A tyrosine on a loop of the target, an ASCH domain-containing protein from Morganellaceae, meets side chains from two helices of a 77-residue minibinder. Every structure and outcome described here comes from computational prediction, not measurement.

Target sequence: MSIYINALSILYPAVTNIIEKKKNVEIRSWYPQQIPLYNLLLVENNVYLKNDEDIDMDATAVAIVDVFSINCWTLQDFRNQSDEITLNREWKDNYYMWDIRNVRILNKSFKCYAKKGIYQLEIDKPEMLQYHV

Starting binder: SILEEKRAKAEKNIKRMKAQYNALKTNDDFTPEDIAKLQKMLIEMDKLFNAGQYDEVMKVVYEFIKFVASNISDYQQ

In silico complex, binder last:
């Protein structure tokens, strides 16, 4: 009965800001080769993951989203973005905005591990991914 | 009550920031001065929490979050 889902971990408070509609883009120095991404599980982790092998065992799966498009992050974009998006960081060239769409908040958030990048999570029961539309 | 909800939110976020602080102490992207600043913010959070000033706790939590974000070499890893 287990299923697999692609997940993206994002450091608190980014996922909280996304579900509260204060943040509609994720900004990264990288992007996946395959776009759009459908049914991406957002995992909010508490501690910054520096190395590729780092794992946060106390993260929380909160929502499922789609990533519709990805565009270069321009200085003009930066100047027009709220603090909830930029978090007091300065603009940098060679960063990308991931357009977050179709936010589906899970009926019940659940604990899981967080890894860097996009990773696969095994979900024991499909019911854990239920959300209300 | 609204007050109980604010207390619970503040308490949860203090725990988050303490977990982050403990992880960052061994992160070479942060100088000893950076770590000392983070520790001072945690002390201020605890002081405000004990005084029942939960909204002020959250202001310091947000300052902590912004300071960490500004010191990370990549916006998201």
């Amino acid at each position: 009965m287990s299923i697999y889902i692609n997940a993206l971990s994002i450091l608190y408070p980014a996922v909280t800001n996304i579900i509260e509609k204060k943040k509609n883009v994720e900004i990264r120095s990288w992007y996946p080769q395959q776009i759009p991404l459908y049914n991406l599980l957002l995992v909010e982790n508490n501690v910054y993951l520096k190395n590729d092998e780092d794992i946060d065992m106390d993260a929380t799966a909160v929502a499922i989203v789609d990533v519709f498009s990805i565009n270069c992050w321009t200085l003009q974009d930066f100047r027009n973005q709220s603090d909830e998006i930029t978090l007091n960081r300065e603009w940098k060239d060679n960063y990308y905005m991931w357009d977050i769409r179709n936010v589906r908040i899970l009926n019940k958030s659940f604990k899981c591990y967080a890894k860097k990048g996009i990773y696969q999570l095994e979900i024991d029961k499909p019911e854990m991914l239920q959300y209300h539309v | 009550s609204i007050l109980e909800e604010k207390r619970a939110k503040a308490e949860k976020n203090i725990k988050r920031m303490k977990a982050q602080y403990n992880a960052l102490k061994t992160n070479d992207d942060f100088t000893p001065e950076d770590i000392a600043k983070l520790q001072k913010m945690l002390i201020e959070m605890d002081k405000l929490f004990n005084a029942g000033q939960y909204d002020e706790v959250m202001k310091v939590v947000y300052e902590f979050i912004k300071f960490v974000a500004s010191n990370i070499s990549d916006y998201q890893q």

That tyrosine is the target's Tyr12. The binder's first helix also reaches target Val47 and Tyr48, its third helix lies against target Leu87 and Asn88, and its tail begins near Tyr48. All mutations are in the binder. Each mutant is compared with the baseline, the best design so far.

What happens with methionine in place of Arg16, lysine for Asn27, serine for Ala69 and arginine for Gln77? Arg16 bonds to target Tyr12, Glu44 and Asn46; the others meet target Lys50 (faintly), Leu87 and Lys116, respectively. Predicted binding is far weaker, with no reliable placement of the binder. Losing arginine's bonds and adding positive charge near target lysines may both contribute.

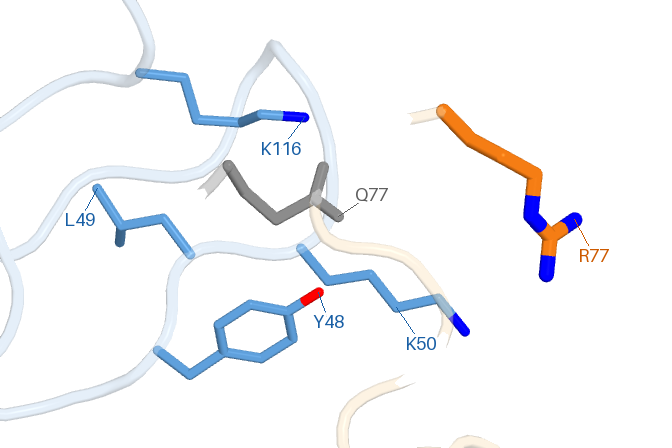
Arginine (orange) in place of Gln77 (gray), with target Tyr48, Lys50 and Lys116 (blue). In every panel, a dashed line is a polar contact in that particular model; only those that persist from model to model count as bonds in the text.

How about tryptophan in place of Asn27, phenylalanine for Ile65, tyrosine for Ser73 and glutamine for Tyr75? Ile65 rests on target Tyr12 and Pro13, Tyr75 on target Leu87, and the others make only glancing contact. The modelled interface deteriorates. The new rings find partners, but Gln75 hardly engages and binder Asn13 loses its hydrogen bond to target Tyr12, which may outweigh those gains.

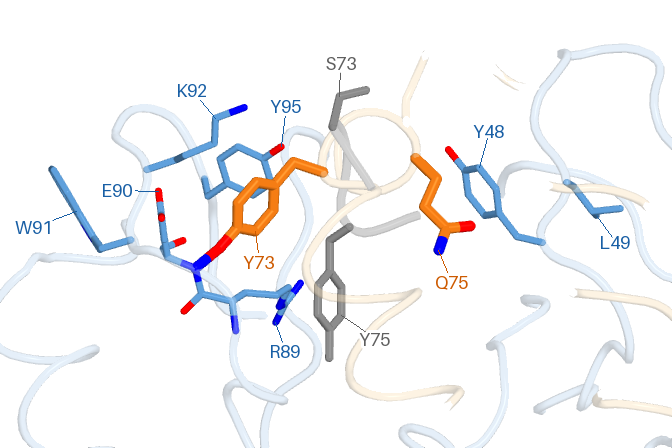
Glutamine for Tyr75 and tyrosine for Ser73, near target Arg89, Lys92 and Tyr95.

Suppose proline stands in place of Arg16, histidine replaces Gln20 and leucine replaces Ile65? Arg16 and Ile65 flank target Tyr12, while Gln20 hydrogen-bonds to the backbone of target Tyr48. The modelled interaction gets much weaker, leaving no trustworthy complex. Proline is a likely culprit, since it disrupts helices and cannot make arginine's bonds.

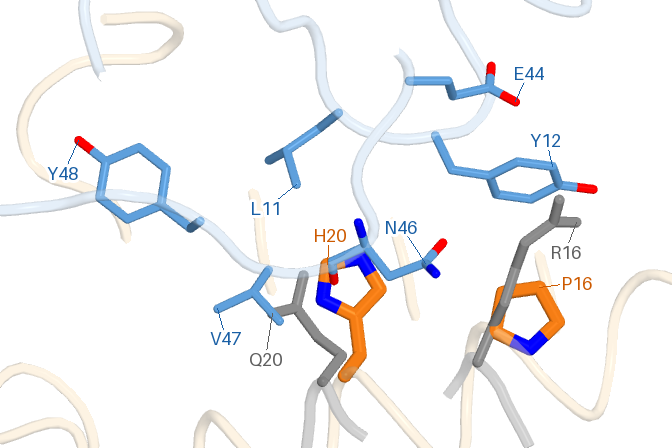
Histidine for Gln20 and proline for Arg16, near target Tyr12, Asn46 and Tyr48.

What does glutamine in place of both Asp28 and Asp74 do? Asp28 forms a salt bridge with target Lys50, and Asp74 grazes target Tyr95. Predicted binding is much weaker, and the binder's position becomes uncertain. Removing two negative charges may reduce attraction to a site lined with lysines and arginines.

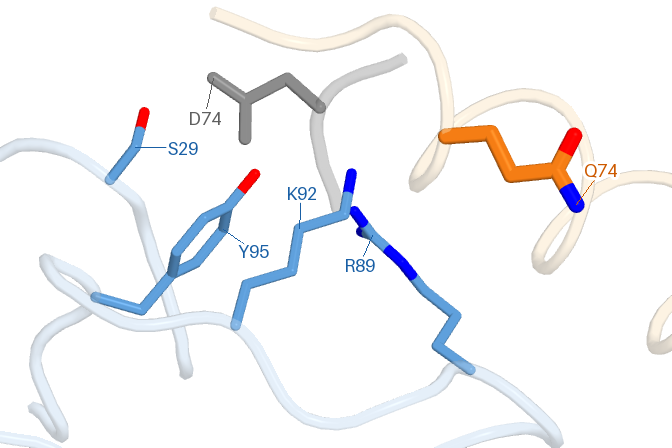
Glutamine for Asp74, near target Arg89, Lys92 and Tyr95.

And valine in place of Ala19, arginine for Lys66, aspartate for Ala69 and asparagine for Gln76? Lys66 pairs with target Asp83, Ala69 sits on target Leu87, and the other two are marginal. The modelled interface deteriorates sharply, with no dependable arrangement. Burying a charge against leucine is one plausible cost.

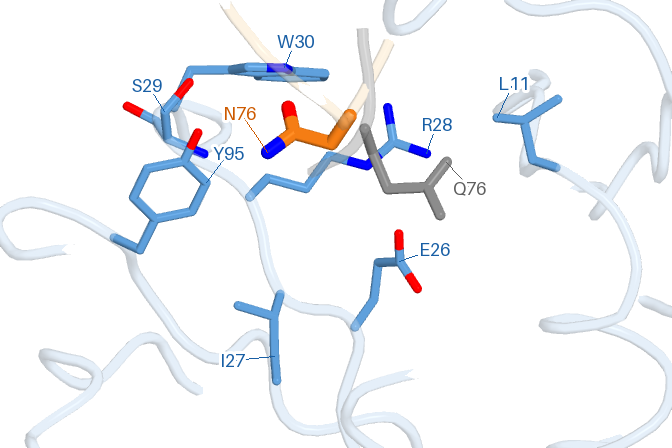
Asparagine for Gln76, near target Glu26, Arg28 and Trp30.

What follows from tyrosine in place of Met17, leucine for Ala19 and glycine for Ala69? These residues touch target Tyr12, Val47 (lightly) and Leu87, respectively. Again predicted binding is far weaker, and no clear complex emerges. The larger side chains may crowd the first helix's contacts, while glycine offers Leu87 no side chain.

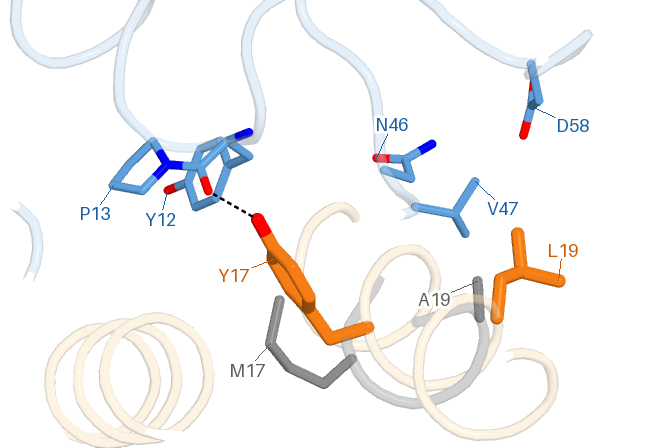
Tyrosine for Met17 and leucine for Ala19, near target Tyr12 and Val47.

What about tyrosine in place of Ala69 and glycine for Ser70? Ala69 contacts only target Leu87, and Ser70 skims target Asn88. The modelled interaction gets stronger, and this mutant becomes the baseline. Tyr69 lies against target Leu11, Leu87 and Arg89 and hydrogen-bonds to Leu11's backbone, apparently filling space alanine leaves empty. Gly70 adds no contact, though its contribution cannot be separated.

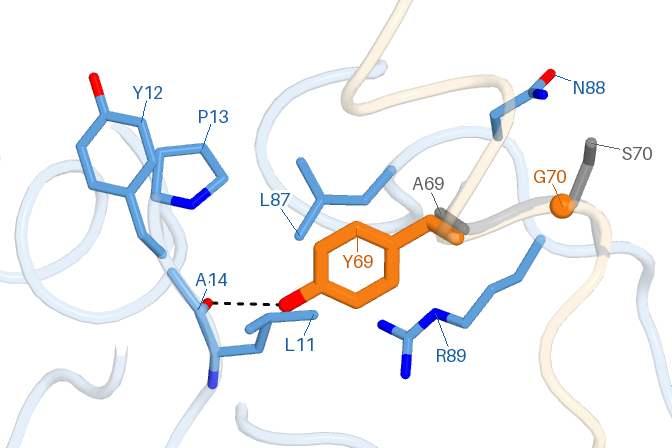
Tyrosine for Ala69 and glycine for Ser70, near target Leu11, Leu87 and Arg89.

How does the binder fare with glutamate in place of Leu24, Asn27 and Asp74, plus phenylalanine for Tyr69? Leu24 brushes target Tyr48; Asn27, Asp74 and Tyr69 now bond to target Lys50, Lys92 and Leu11, respectively. Predicted binding is far weaker, without a credible docked structure. Phenylalanine lacks tyrosine's hydroxyl, and extra negative charge is evidently no guarantee of a fit.

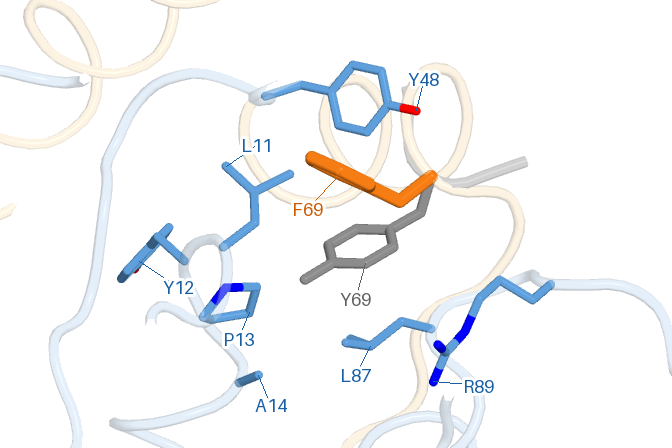
Phenylalanine for Tyr69, near target Leu11, Leu87 and Arg89.

What comes of glutamate in place of Arg16 and glutamine for Ser73? Arg16 contacts target Tyr12 and Asn46, and Ser73 hydrogen-bonds to target Tyr48. The modelled interface deteriorates greatly. Glu16 merely touches Asn46, and both Gln73 and binder Gln20 lack the earlier bonds to Tyr48. Reversing the charge near target Glu44 may help unseat the helix.

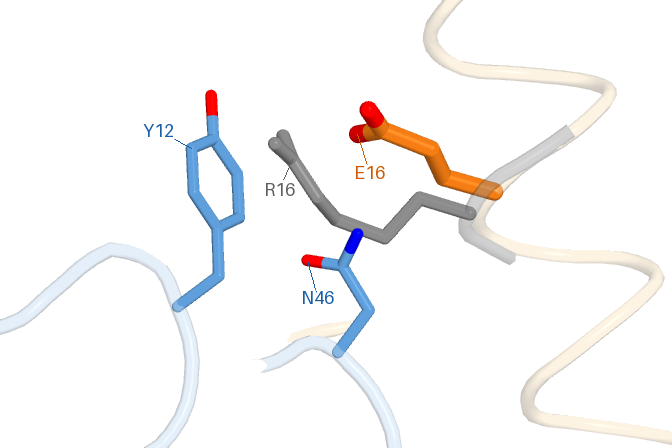
Glutamate for Arg16, near target Tyr12 and Asn46.

What if tyrosine goes in place of Arg16, with histidine for Asn27, serine for Met58 and phenylalanine for Tyr75? Arg16 and Asn27 bond to target Asn46 and Lys50, while the other two scarcely engage. The modelled interaction gets weaker. Phe75 gains packing, but Tyr16 reaches target Asp58 instead of Tyr12, and two bonds to Lys50 disappear, perhaps cancelling that gain.

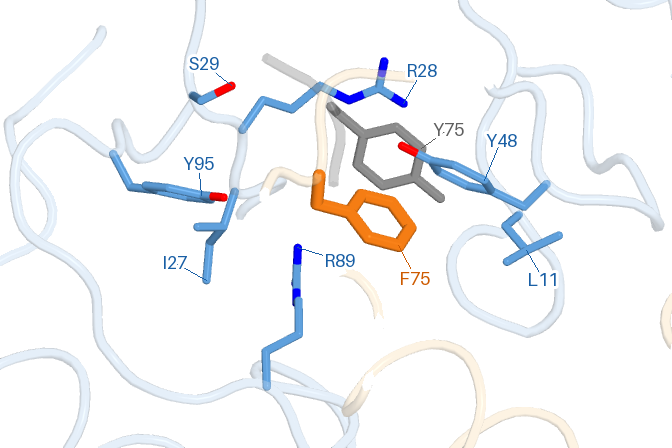
Phenylalanine for Tyr75, near target Leu11, Tyr48 and Arg89.

How about glutamate in place of Asn22, leucine for Ile72, tryptophan for Tyr75 and aspartate for Gln76? Asn22 has no lasting contact, Ile72 leans on target Tyr48, and the other two hover near target Ser29. Predicted binding is stronger, so all four carry forward. Trp75 nestles among target Ile27, Trp73, Phe78, Thr86, Arg89, Glu90 and Tyr95, hydrogen-bonding to Glu90's backbone. Asp76 meets target Arg28 and bonds to Ser29, while Leu72 stays on Tyr48. A better anchored tail is the likely explanation.

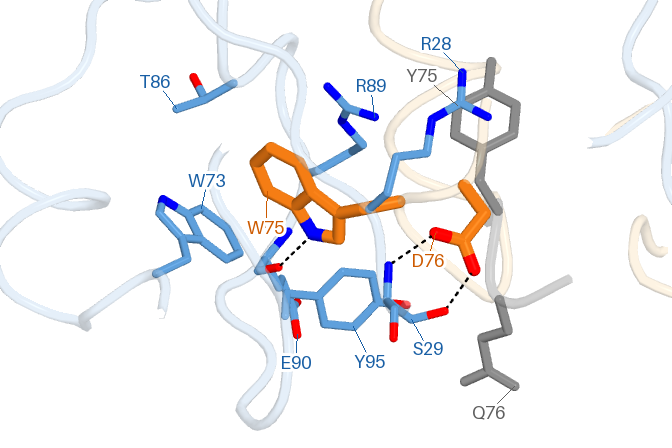
Tryptophan for Tyr75 and aspartate for Gln76, near target Arg28, Ser29, Trp73 and Glu90.

What is the effect of valine in place of Ala19, glutamate for both Gln20 and Lys66, and leucine for Phe67? Gln20 bonds to target Tyr48 and Lys66 to target Asp83; the others are peripheral. The modelled interaction gets far weaker, and the binder finds no settled position. Glu66 would face a like charge in Asp83, and Glu20 loses glutamine's hydrogen-bond donor.

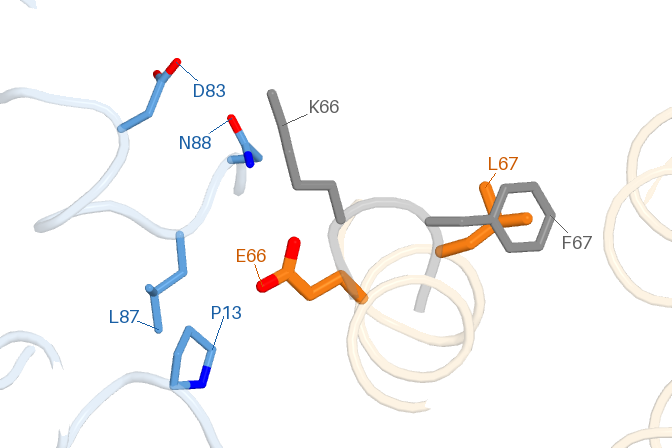
Glutamate for Lys66 and leucine for Phe67, near target Asp83 and Asn88.

And serine in place of Ala19, alanine for Lys66 and phenylalanine for Tyr69? Ala19 grazes target Val47, while Lys66 and Tyr69 bond to target Asp83 and Leu11. Predicted binding is much weaker. Ala66 still touches target Asn88 and Phe69 still packs, but the salt bridge and hydrogen bond are gone, suggesting that packing alone is insufficient here.

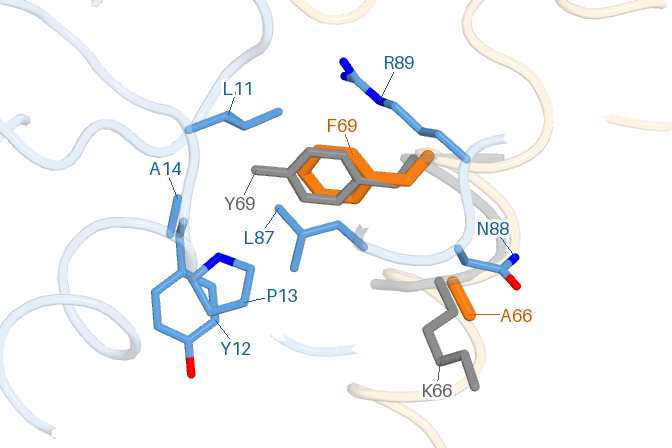
Phenylalanine for Tyr69 and alanine for Lys66, near target Leu11, Leu87 and Asn88.

What does isoleucine in place of Asp76 do alongside arginine for Gln77? Asp76 bonds to target Ser29, and Gln77 now shares a backbone hydrogen bond with target Leu11. The modelled interface deteriorates. Both links vanish, and Arg77 sits loosely near target Lys50 and Lys116, which may repel it.

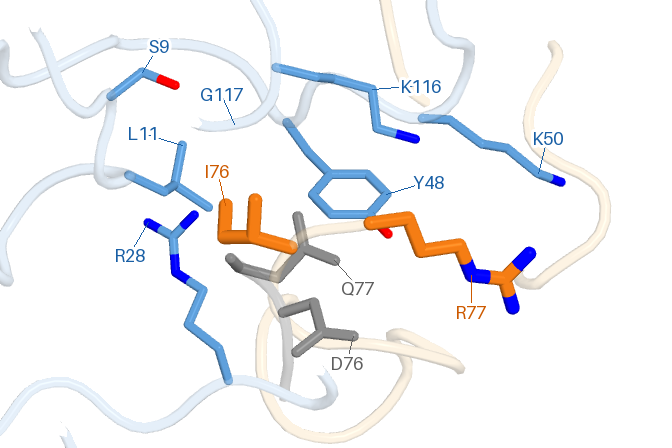
Arginine for Gln77 and isoleucine for Asp76, near target Arg28, Lys50 and Lys116.

What happens with methionine in place of Gln20 and leucine for Trp75? Gln20 holds target Val47 and Tyr48, and Trp75 occupies the pocket by target Trp73. The modelled interaction gets weaker. Met20 touches only target Leu11, and Leu75 only target Arg89. Neither side chain can replace the lost hydrogen bonds, and leucine is probably too small for the pocket.

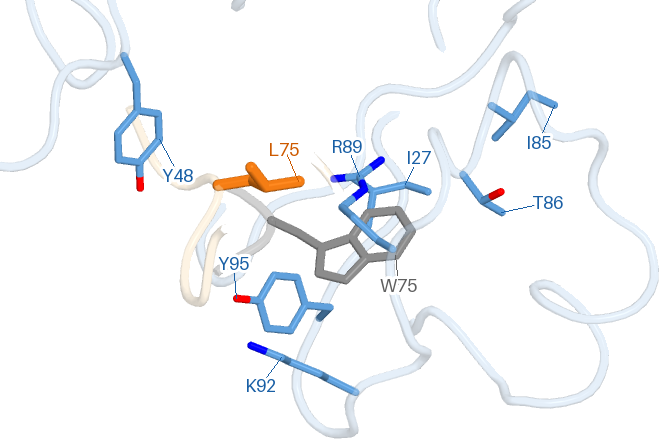
Leucine for Trp75, near target Ile27, Arg89 and Tyr95.

Suppose glutamine stands in place of Asp74, glutamate replaces Asp76 and arginine replaces Gln77? Asp74 now only skirts target Lys92, while the others bond to target Ser29 and Leu11. Predicted binding is weaker. Glu76 gains a salt bridge with target Arg28 but approaches target Glu26, and Arg77 nears target Lys116. These like charges may unsettle the tail, where Trp75 also loses contacts.

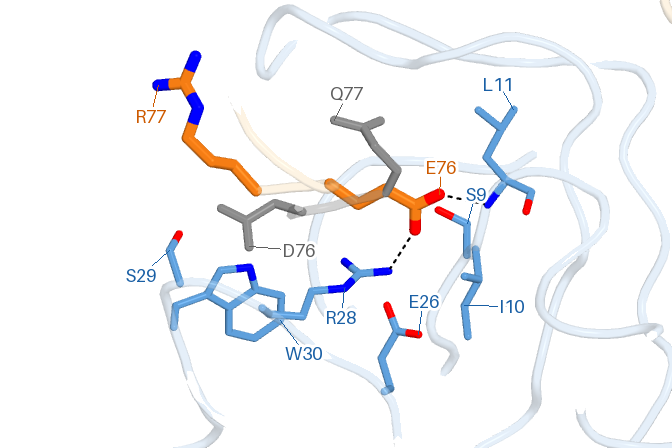
Glutamate for Asp76 and arginine for Gln77, near target Glu26, Arg28 and Ser29.

How about glutamine in place of Leu24, alanine for Ile65, tyrosine for Phe67 and phenylalanine for Tyr69? These touch target Tyr48, Tyr12, Asn88 (slightly) and Leu11, respectively. The modelled interface deteriorates. Ala65 keeps its partners and Phe69 gains some, but the hydrogen bond to Leu11 is lost and Gln24 loosens from Tyr48, either of which could matter.

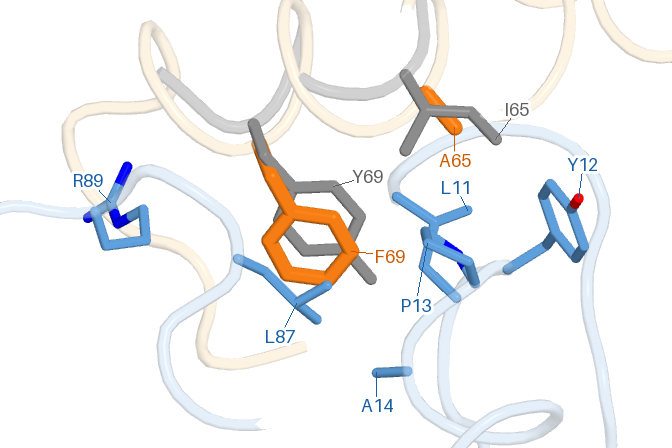
Phenylalanine for Tyr69 and alanine for Ile65, near target Leu11, Tyr12 and Pro13.

What follows from alanine in place of Glu5, valine for Ile65 and asparagine for Gln77? Glu5 makes no persistent contact, Ile65 rests on target Tyr12 and Pro13, and Gln77 meets target Leu11 and Tyr48. Predicted binding is stronger, giving a new baseline. The shorter side chains keep the same partners and Asp76 adds packing on target Ser29, but so small a change leaves the gain largely unexplained.

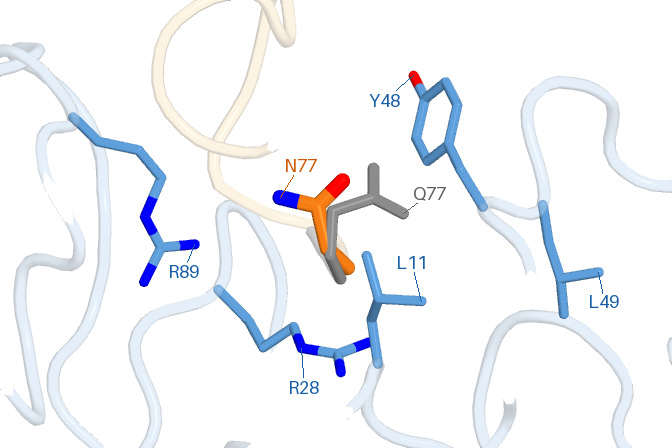
Asparagine for Gln77, near target Leu11 and Tyr48.

What about phenylalanine in place of Asn13 and glutamine for Met17? Asn13 hydrogen-bonds to target Tyr12, and Met17 lies against it. The modelled interaction gets weaker. Phe13 touches the ring, but Gln17 and binder Arg16 no longer do, suggesting that Tyr12 suits the original mix of polar and greasy neighbors.

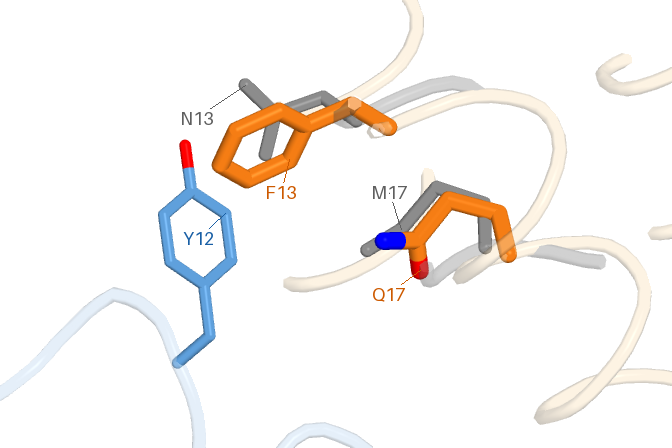
Phenylalanine for Asn13 and glutamine for Met17, near target Tyr12.

The best design therefore carries Ala5, Glu22, Val65, Tyr69, Gly70, Leu72, Trp75, Asp76 and Asn77. Its interface is confidently modelled, and its predicted binding is far stronger than the starting binder's.

Final binder: SILEAKRAKAEKNIKRMKAQYEALKTNDDFTPEDIAKLQKMLIEMDKLFNAGQYDEVMKVVYEFVKFVYGNLSDWDN

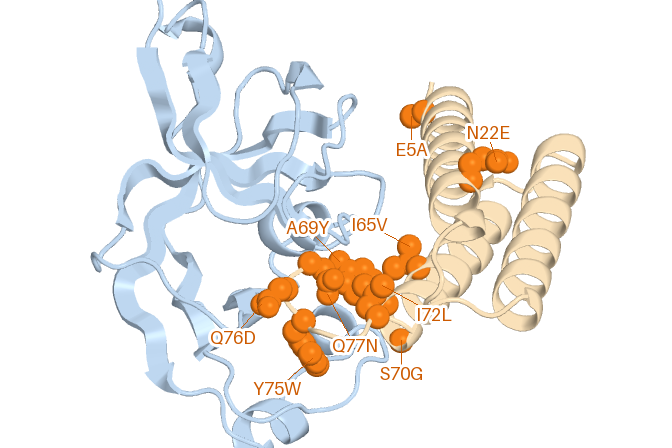
The final complex, with the target pale blue, the binder pale orange and the changed side chains as orange spheres.

Because mutations always come in groups, each preference is an inference. The predictions favor surrounding target Tyr12 with the binder's polar Asn13, long, positive Arg16, and hydrophobic Met17 and Val65. They favor Gln20's amide and an aliphatic residue at binder position 72 against target Tyr48, and Lys66 opposite target Asp83. Tyr69 supplies both a ring and a hydroxyl beside target Leu11. In the tail, the models prefer tryptophan at 75 for the pocket, a short acid at 76 for target Ser29, and a neutral amide at 77. They disfavor replacing Arg16, stripping Tyr69's hydroxyl, removing the charge of Lys66, shrinking Trp75, and placing arginine at 77 near the target's lysines.